Side-chain changes in a nanobody against a TIGR03067 domain-containing protein

The target was a TIGR03067 domain-containing protein from Actinomycetes, possibly a single domain of it. The site spanned helix, strand and loop residues and mixed acidic side chains with hydrophobic ones.

Target sequence: MRRLTGRWRIVEMDLWDRDAIDLVEPGFIELAADGTGQFGFIAVRGWMDCRTIERDSRTAVGFSWDGDDEGDQVSGRGWAALAQDATLEGHLFIHRGDDSGFRAEPYDRADRREGR

Starting nanobody (VHH) sequence: QGQLVESGGGLVQPGGSLRLSCADAGDDISIHTAAWYRQAPGKERELVARILIDGSTGYADFVKGRFTISRDNAKSTLYLQMNSLKPEDTAMYYCARPTGTFSRRLYWGQGTRVTVSA

Structure prediction before any mutation:
């Protein structure tokens, strides 16, 4: 869990290009040590309930989430894992909607440069 | 059907103004976040401005107060007022919005060209 904590910049999703991901704000997923989290992409915002899971030698979480899509209540599930290159990869499922893989990079590095 | 049609582009001198329009035929742009993007030759497409369903707006840093996004919900039309235009604003301008609740793709228009040169 500790290695997954922090803010991650979503740089790629299977179903959506970068323009769509960043429609409202730069796409992100943020994981806290207490098992909470949040994400945003397109016009979807989600709040996460994360549980650690074992995946071979990889640090990973499974999660459920609920949130908002332009005033509509939405929910789903997903998972996220550290890749060997220290990026975050995973999959996000919208209940009765689309599902997509994603890849994210440490937002802290990019955020520190942008936040200056 | 989600068909977006941009208009209002053209040739303008530096310091000039243009007002771009985007009509959403067959759907109601007021129930979505809507946005303007631009793409200059040889560059990646970039967000210019967006407006949320509640009317709040956001702009790219390069706009620096020169552009204003707005929406007329009665006409289902999105606007971009562009003032103090610079040569670097030369690009193809596109409007976009999400498709719907179960599909989060963007609908894109065909674009309207803006050329800023003396």
């Amino acid at each position: 869990m500790r290695r997954l904590t922090g803010r991650w910049r979503i740089v790629e999703m299977d179903l959506w290009d970068r323009d769509a991901i960043d429609l409202v704000e730069p796409g992100f997923i943020e994981l806290a040590a207490d098992g909470t989290g949040q994400f945003g992409f397109i016009a979807v915002r989600g709040w996460m309930d994360c549980r650690t899971i074992e995946r071979d030698s990889r640090t990973a979480v499974g999660f459920s989430w609920d949130g908002d899509d332009e005033g509509d209540q939405v929910s789903g599930r997903g998972w996220a894992a550290l890749a060997q290159d220290a990026t975050l990869e995973g999959h996000l499922f919208i209940h009765r909607g689309d599902d997509s893989g994603f890849r994210a990079e440490p937002y802290d590095r990019a955020d520190r440069r942008e936040g200056r | 059907q989600g068909q977006l049609v941009e208009s209002g582009g053209g040739l303008v001198q530096p310091g000039g103004s243009l007002r771009l329009s985007c009509a959403d035929a067959g759907d109601d742009i007021s129930i979505h976040t809507a946005a303007w993007y631009r793409q200059a030759p040889g560059k990646e497409r970039e967000l210019v401005a967006r407006i949320l369903i509640d009317g709040s707006t956001g702009y790219a840093d390069f706009v620096k107060g020169r552009f204003t996004i707005s929406r007329d919900n009665a006409k289902s039309t999105l606007y971009l007022q562009m003032n103090s235009l610079k040569p670097e604003d030369t690009a193809m301008y596109y409007c976009a919005r999400p498709t719907g609740t179960f599909s989060r793709r963007l609908y894109w228009g065909q674009g309207t060209r803006v050329t800023v040169s003396a």

Residues were numbered sequentially along each chain, not by an antibody scheme. At the start, binder framework residues Y37 and R45 met target D19, CDR1 and CDR2 lay against target L23, V24 and E70, and CDR3 reached target W16, D69 and D98. All structures and binding outcomes were computed predictions, not measurements. Each step was made on, and compared with, the best design so far, called the working design.

1. The F102Y change in CDR3 was predicted to be inconsequential. Tyrosine kept the main-chain hydrogen bond with target D98, which needs no particular side chain, and added packing on target G97 to no evident benefit. F102 was retained.

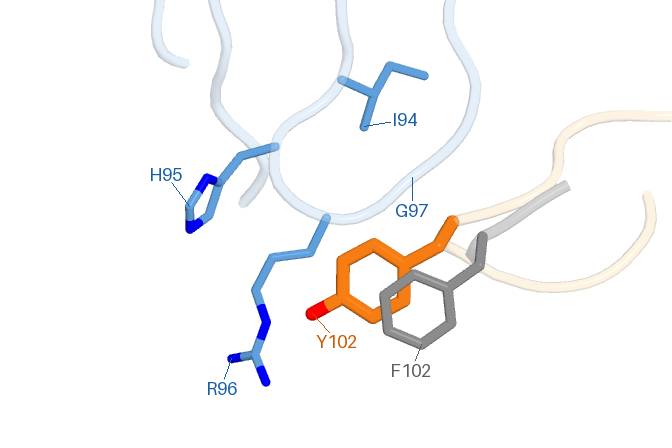
F102Y, with the old side chain in gray, the new one in orange, and target I94, H95, R96 and G97 in blue. The close-ups each come from a single predicted structure, whose polar contacts are dashed; the text follows the consensus of the predictions, so the two can differ.

2. When introduced into CDR2, I53P had no appreciable effect on predicted binding. Proline gave up most of isoleucine's contact with target E70, and binder R104 came off target I42, suggesting that neither contact contributed much. I53 stayed.

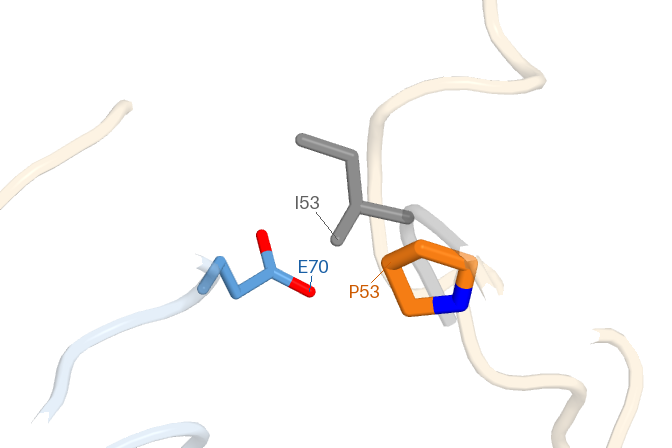
I53P beside target E70.

3. T33I, placed in CDR1 of the working design, left modelled binding about where it was. Isoleucine kept the packing on target L23 and the backbone hydrogen bond to target E70, but traded the hydroxyl's hydrogen bond for packing on target A43 and E70. These effects may have cancelled, and the change was not kept.

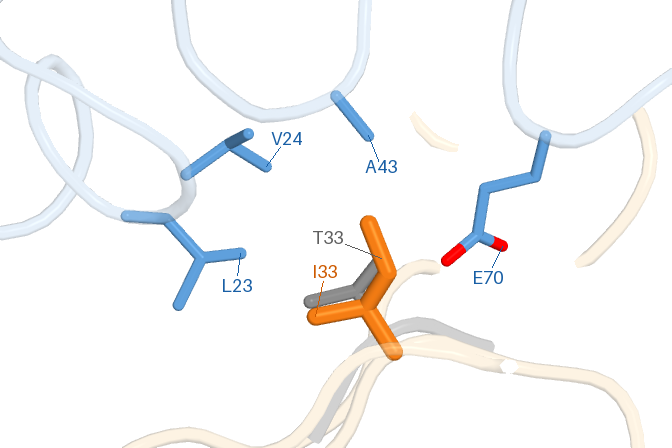
T33I among target L23, V24, A43 and E70.

4. The predicted outcome for T101V with F102L, both in CDR3, was a wash. Valine lost threonine's hydrogen bond to target D72, and leucine lost the main-chain bond with target D98. Both bonds appeared dispensable in this setting, and the working design was unchanged.

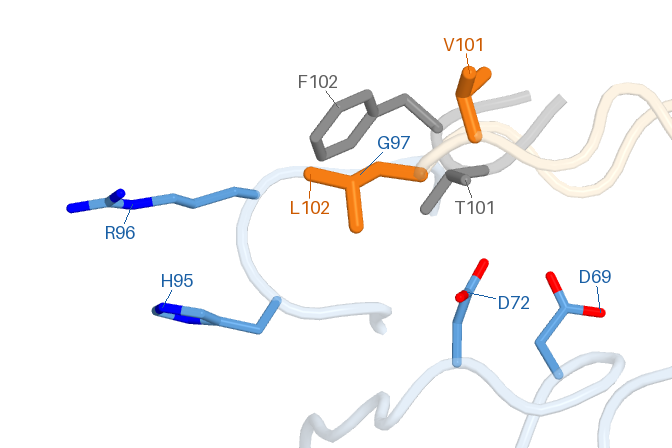
T101V and F102L near target D69, D72, R96 and G97.

5. Variant L106V showed a loss in predicted affinity and was dropped. This CDR3 leucine had rested on target A20, and the shorter valine may have failed to reach that helix residue. The variant could not be placed reliably on the target, so its contacts were unknown.

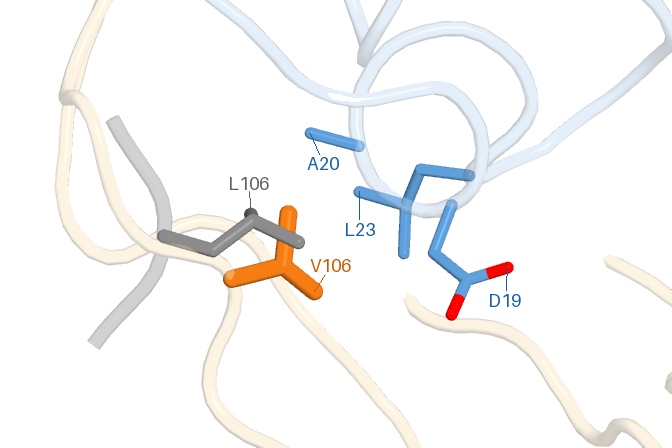
L106V with target D19, A20 and L23.

6. The P98V change in CDR3 was predicted to be beneficial. Proline had lain against target L23, whereas valine packed against target E70, and binder R50 took up contact with target L23. A small branched side chain free of proline's backbone restraint may have let the loop settle better. This variant became the working design.

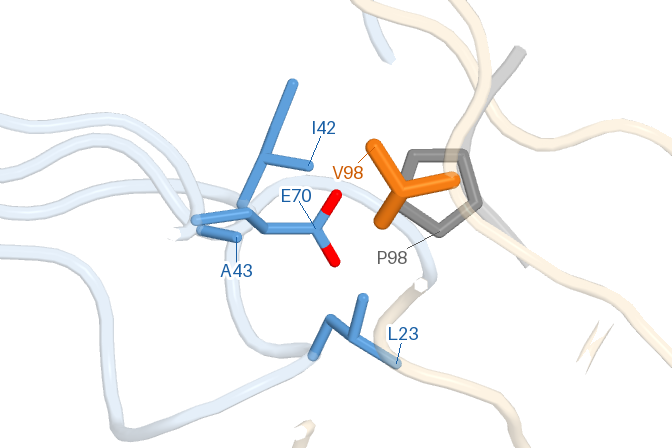
P98V among target L23, I42, A43 and E70.

7. Introduced together, L52Y in CDR2 and R104G in CDR3 severely impaired predicted binding. Tyrosine kept contact with target V24 and added others, including a hydrogen bond to target E25. Glycine, however, lost arginine's salt bridge with target D69 and its bonds to target W16 and D98, and the binder shifted. The missing side chain was a plausible but unisolated cause, and neither change was kept.

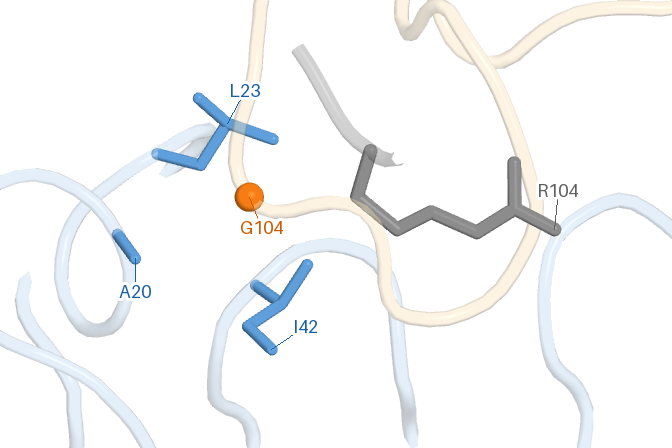
R104G near target A20, L23 and I42, with the old binder laid onto the new pose.

8. H32N, placed in CDR1, shifted modelled binding unfavorably. Histidine had hydrogen-bonded to target E70, which asparagine only grazed, perhaps for lack of reach. Binder L52, V98 and R104 also lost packing, suggesting that the histidine helped seat the wider interface. H32 was retained.

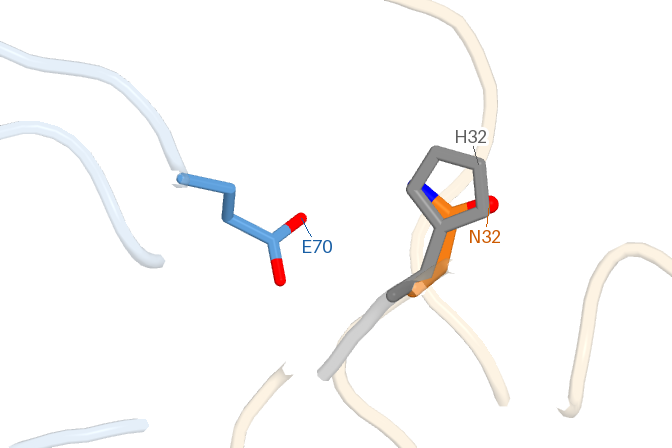
H32N beside target E70.

9. For R50K in CDR2 with V98I in CDR3, the predicted outcome was a large loss. R50 had covered target L23 and V24 and hydrogen-bonded to the latter's backbone, while V98 had met target E70. Although both changes were conservative, no dependable complex emerged to show which was responsible, and both were discarded.

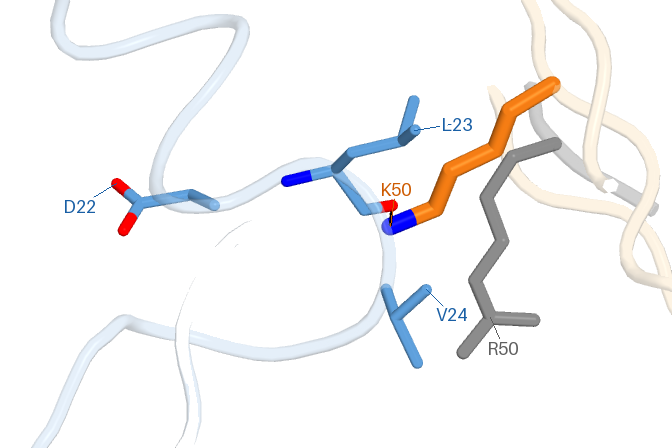
R50K with target D22, L23 and V24.

10. The variant carrying T33Y and F102Q showed a steep drop in computed affinity and was set aside. T33 had touched target L23 and E70, and F102 had lain along target R96 to D98. Tyrosine may have been too bulky for a position that accepted isoleucine, but the binding geometry was uncertain and glutamine could have contributed.

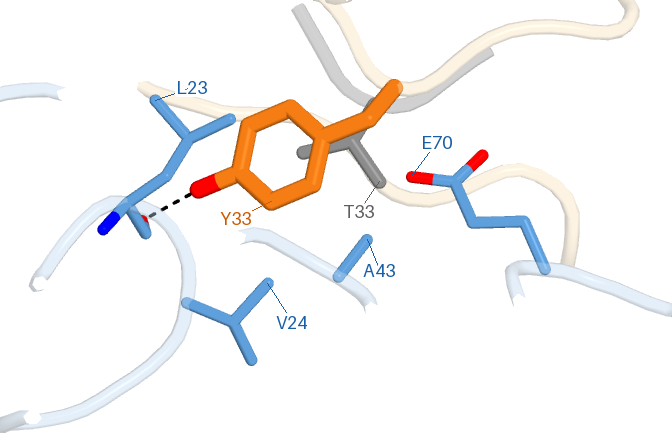
T33Y among target L23, V24, A43 and E70.

11. The pairing of L52W in CDR2 and R105K in CDR3 was predicted to be highly detrimental. L52 had packed against target V24, whereas R105 had only brushed target W16 and D98. Crowding by tryptophan was possible, but there was no trustworthy placement to confirm it. Neither change was adopted.

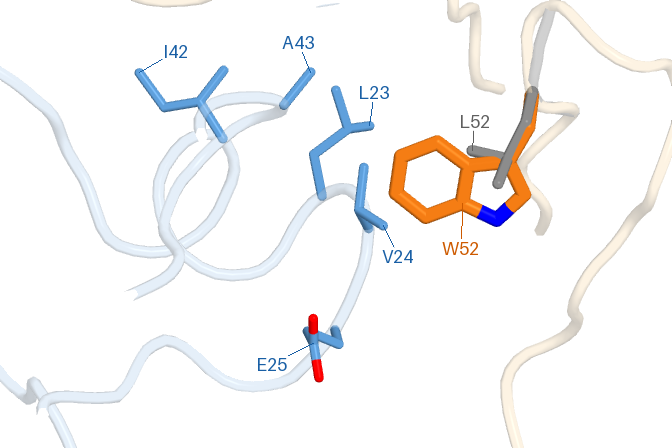
L52W near target L23, V24, E25 and A43, with the variant laid onto the earlier design's pose.

12. When introduced together, H32K and R105K impaired predicted binding and were not kept. Despite its positive charge, K32 did not reproduce histidine's hydrogen bond to target E70, and position 105 remained peripheral. As with H32N, binder V98 came off target E70, which pointed tentatively to position 32.

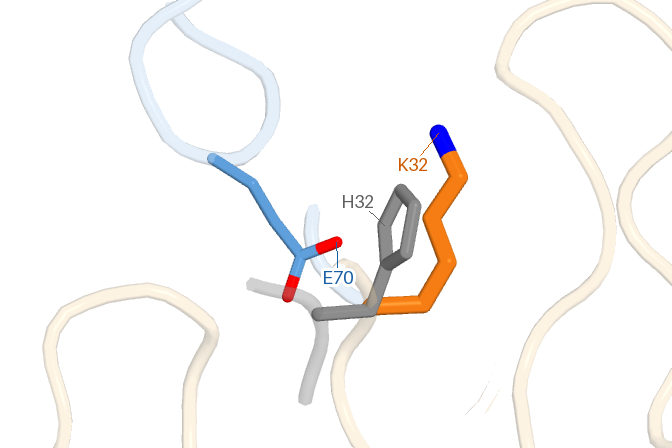
H32K beside target E70.

13. T33K and R50V, placed in the working design, shifted modelled binding sharply for the worse. They removed the hydroxyl that had bonded to target E70 and the long arginine that had spanned target L23 and V24. No credible bound arrangement was obtained, the two effects could not be separated, and both changes were dropped.

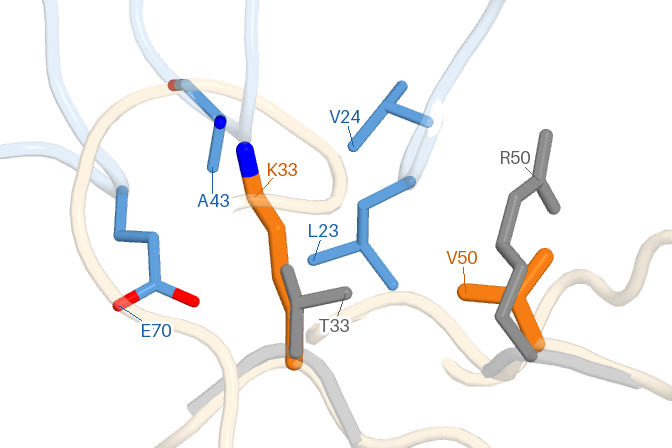
T33K and R50V near target L23, V24, A43 and E70, with the variant laid onto the earlier design's pose.

14. The predicted outcome for V98N with L106Y was a heavy loss. A polar amide replaced the valine against target E70, and a large ring replaced the leucine against target D19 and A20. Either could have spoiled CDR3 packing, but the new contacts were unresolved. The working design stood.

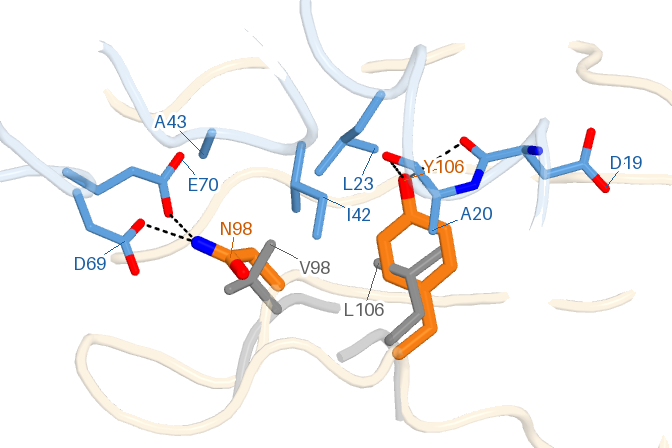
V98N and L106Y with target D19, A20, L23 and E70.

15. The variant combining L52M and R104Y showed a large loss in expected affinity and was rejected. Methionine still met target V24. Tyrosine packed against target W16, V44, D69 and I94, but lost the salt bridge with target D69 and the backbone bond to target D98. Leaving that D69 carboxylate beside a ring without its polar partner may have been costly, though neither change was tested alone.

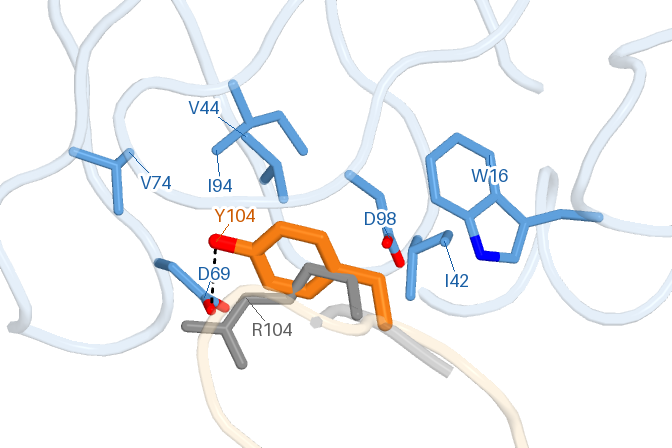
R104Y among target W16, V44, D69, I94 and D98.

16. The combination of A35F in CDR1 and L106W in CDR3 was predicted to be strongly detrimental. A35 had scarcely reached target L23, and L106 had rested on target D19 and A20. Two large rings may have overfilled this region, although the complex was too uncertain to show it. Both were discarded.

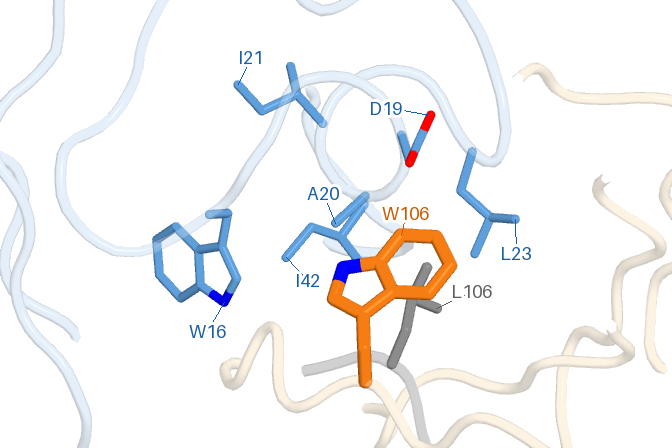
L106W near target W16, D19, A20 and L23, with the variant laid onto the earlier design's pose.

17. Introduced into CDR3, V98A and R105K weakened predicted binding and were not retained. Alanine lost valine's packing on target E70, binder R50 came off target L23, and K105 only skimmed target W16. Alanine may have been too small, but R105K was never tested alone.

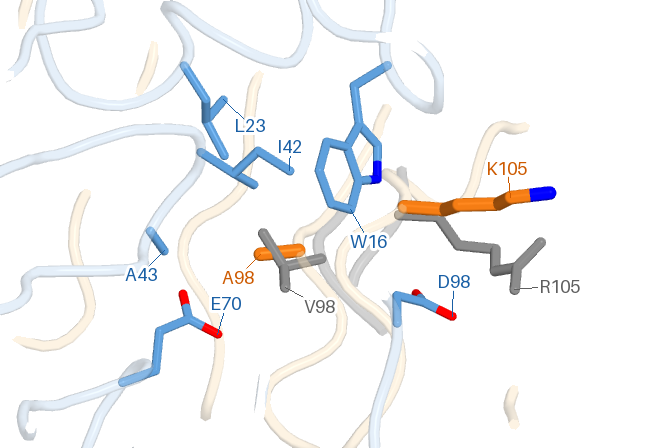
V98A and R105K with target W16, L23, E70 and D98.

18. R104T, placed in CDR3, shifted modelled binding favorably and entered the working design. Threonine kept the packing and backbone hydrogen bond at target W16, added packing on target V44, and replaced the salt bridge to target D69 with a hydrogen bond. The backbone bond to target D98 was lost. A compact polar residue apparently satisfied the carboxylate while fitting its hydrophobic neighbors.

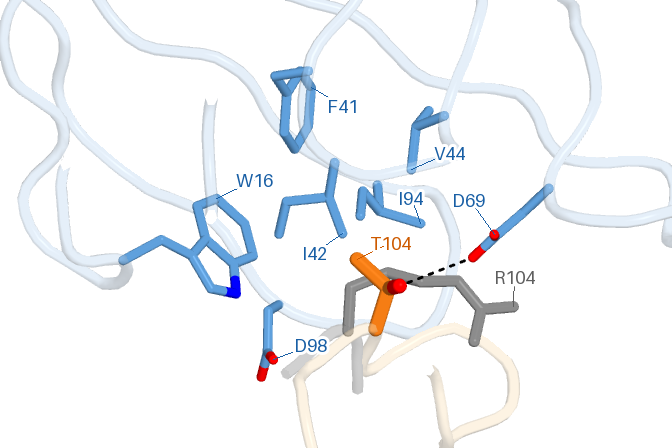
R104T among target W16, I42, V44 and D69.

19. The predicted outcome for T33V in CDR1 with S103R in CDR3 was a gain, and both were carried forward. Valine lost the side-chain hydrogen bond to target E70 but kept the backbone one, and packed against target L23, A43 and E70. Where serine had hardly met target D98, arginine formed a salt bridge with it and also lay against target G97. The neutral result for the similar T33I hinted that arginine mattered more, but no variant isolated it.

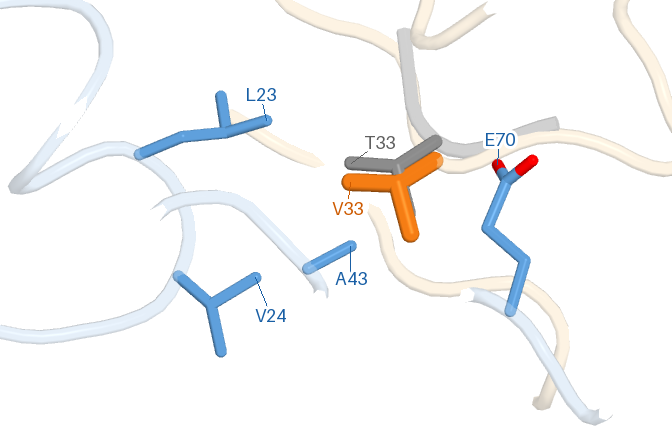
T33V among target L23, V24, A43 and E70.

The best design overall carried T33V, P98V, S103R and R104T. It was predicted to bind far better than the start, with a confidently modelled interface.

Final sequence: QGQLVESGGGLVQPGGSLRLSCADAGDDISIHVAAWYRQAPGKERELVARILIDGSTGYADFVKGRFTISRDNAKSTLYLQMNSLKPEDTAMYYCARVTGTFRTRLYWGQGTRVTVSA

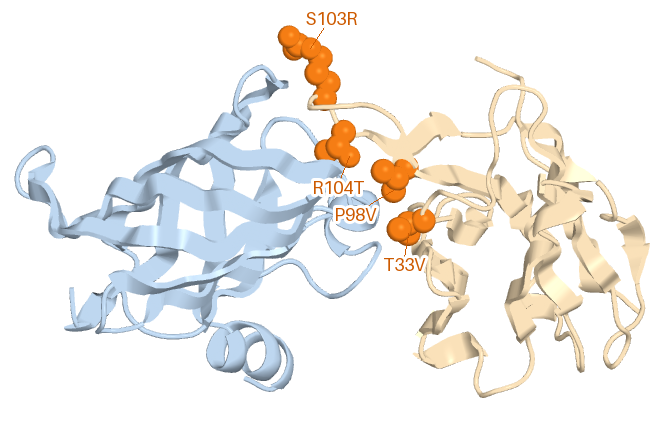
The final complex, with the target in pale blue, the binder in pale orange, and the side chains changed by T33V, P98V, S103R and R104T as orange spheres.

Against this target, the predictions favored well-placed polar partners for its acidic residues and compact side chains on its hydrophobic surface. Single changes gave the clearest evidence: histidine at binder position 32 and valine at 98 against target E70, threonine at 104 between target W16, V44 and D69, and leucine at 106 on target A20. A paired change supported a small branched residue at 33 together with arginine at 103 opposite target D98. Binder R50 and L52 covered target V24 and were replaced only in unfavorable pairs, while binder Y37 and R45 met target D19 and were never varied. Binder positions 53, 101 and 102 tolerated some substitution.

The predictions disfavored shortening binder L106 or giving up the hydrogen bond from binder H32. On the weaker evidence of paired changes, they also disfavored aromatic rings at binder positions 33, 35, 52, 104 and 106, and glycine at 104. Positive charge alone did not appear sufficient for this acidic site, since every variant that introduced a lysine fared worse.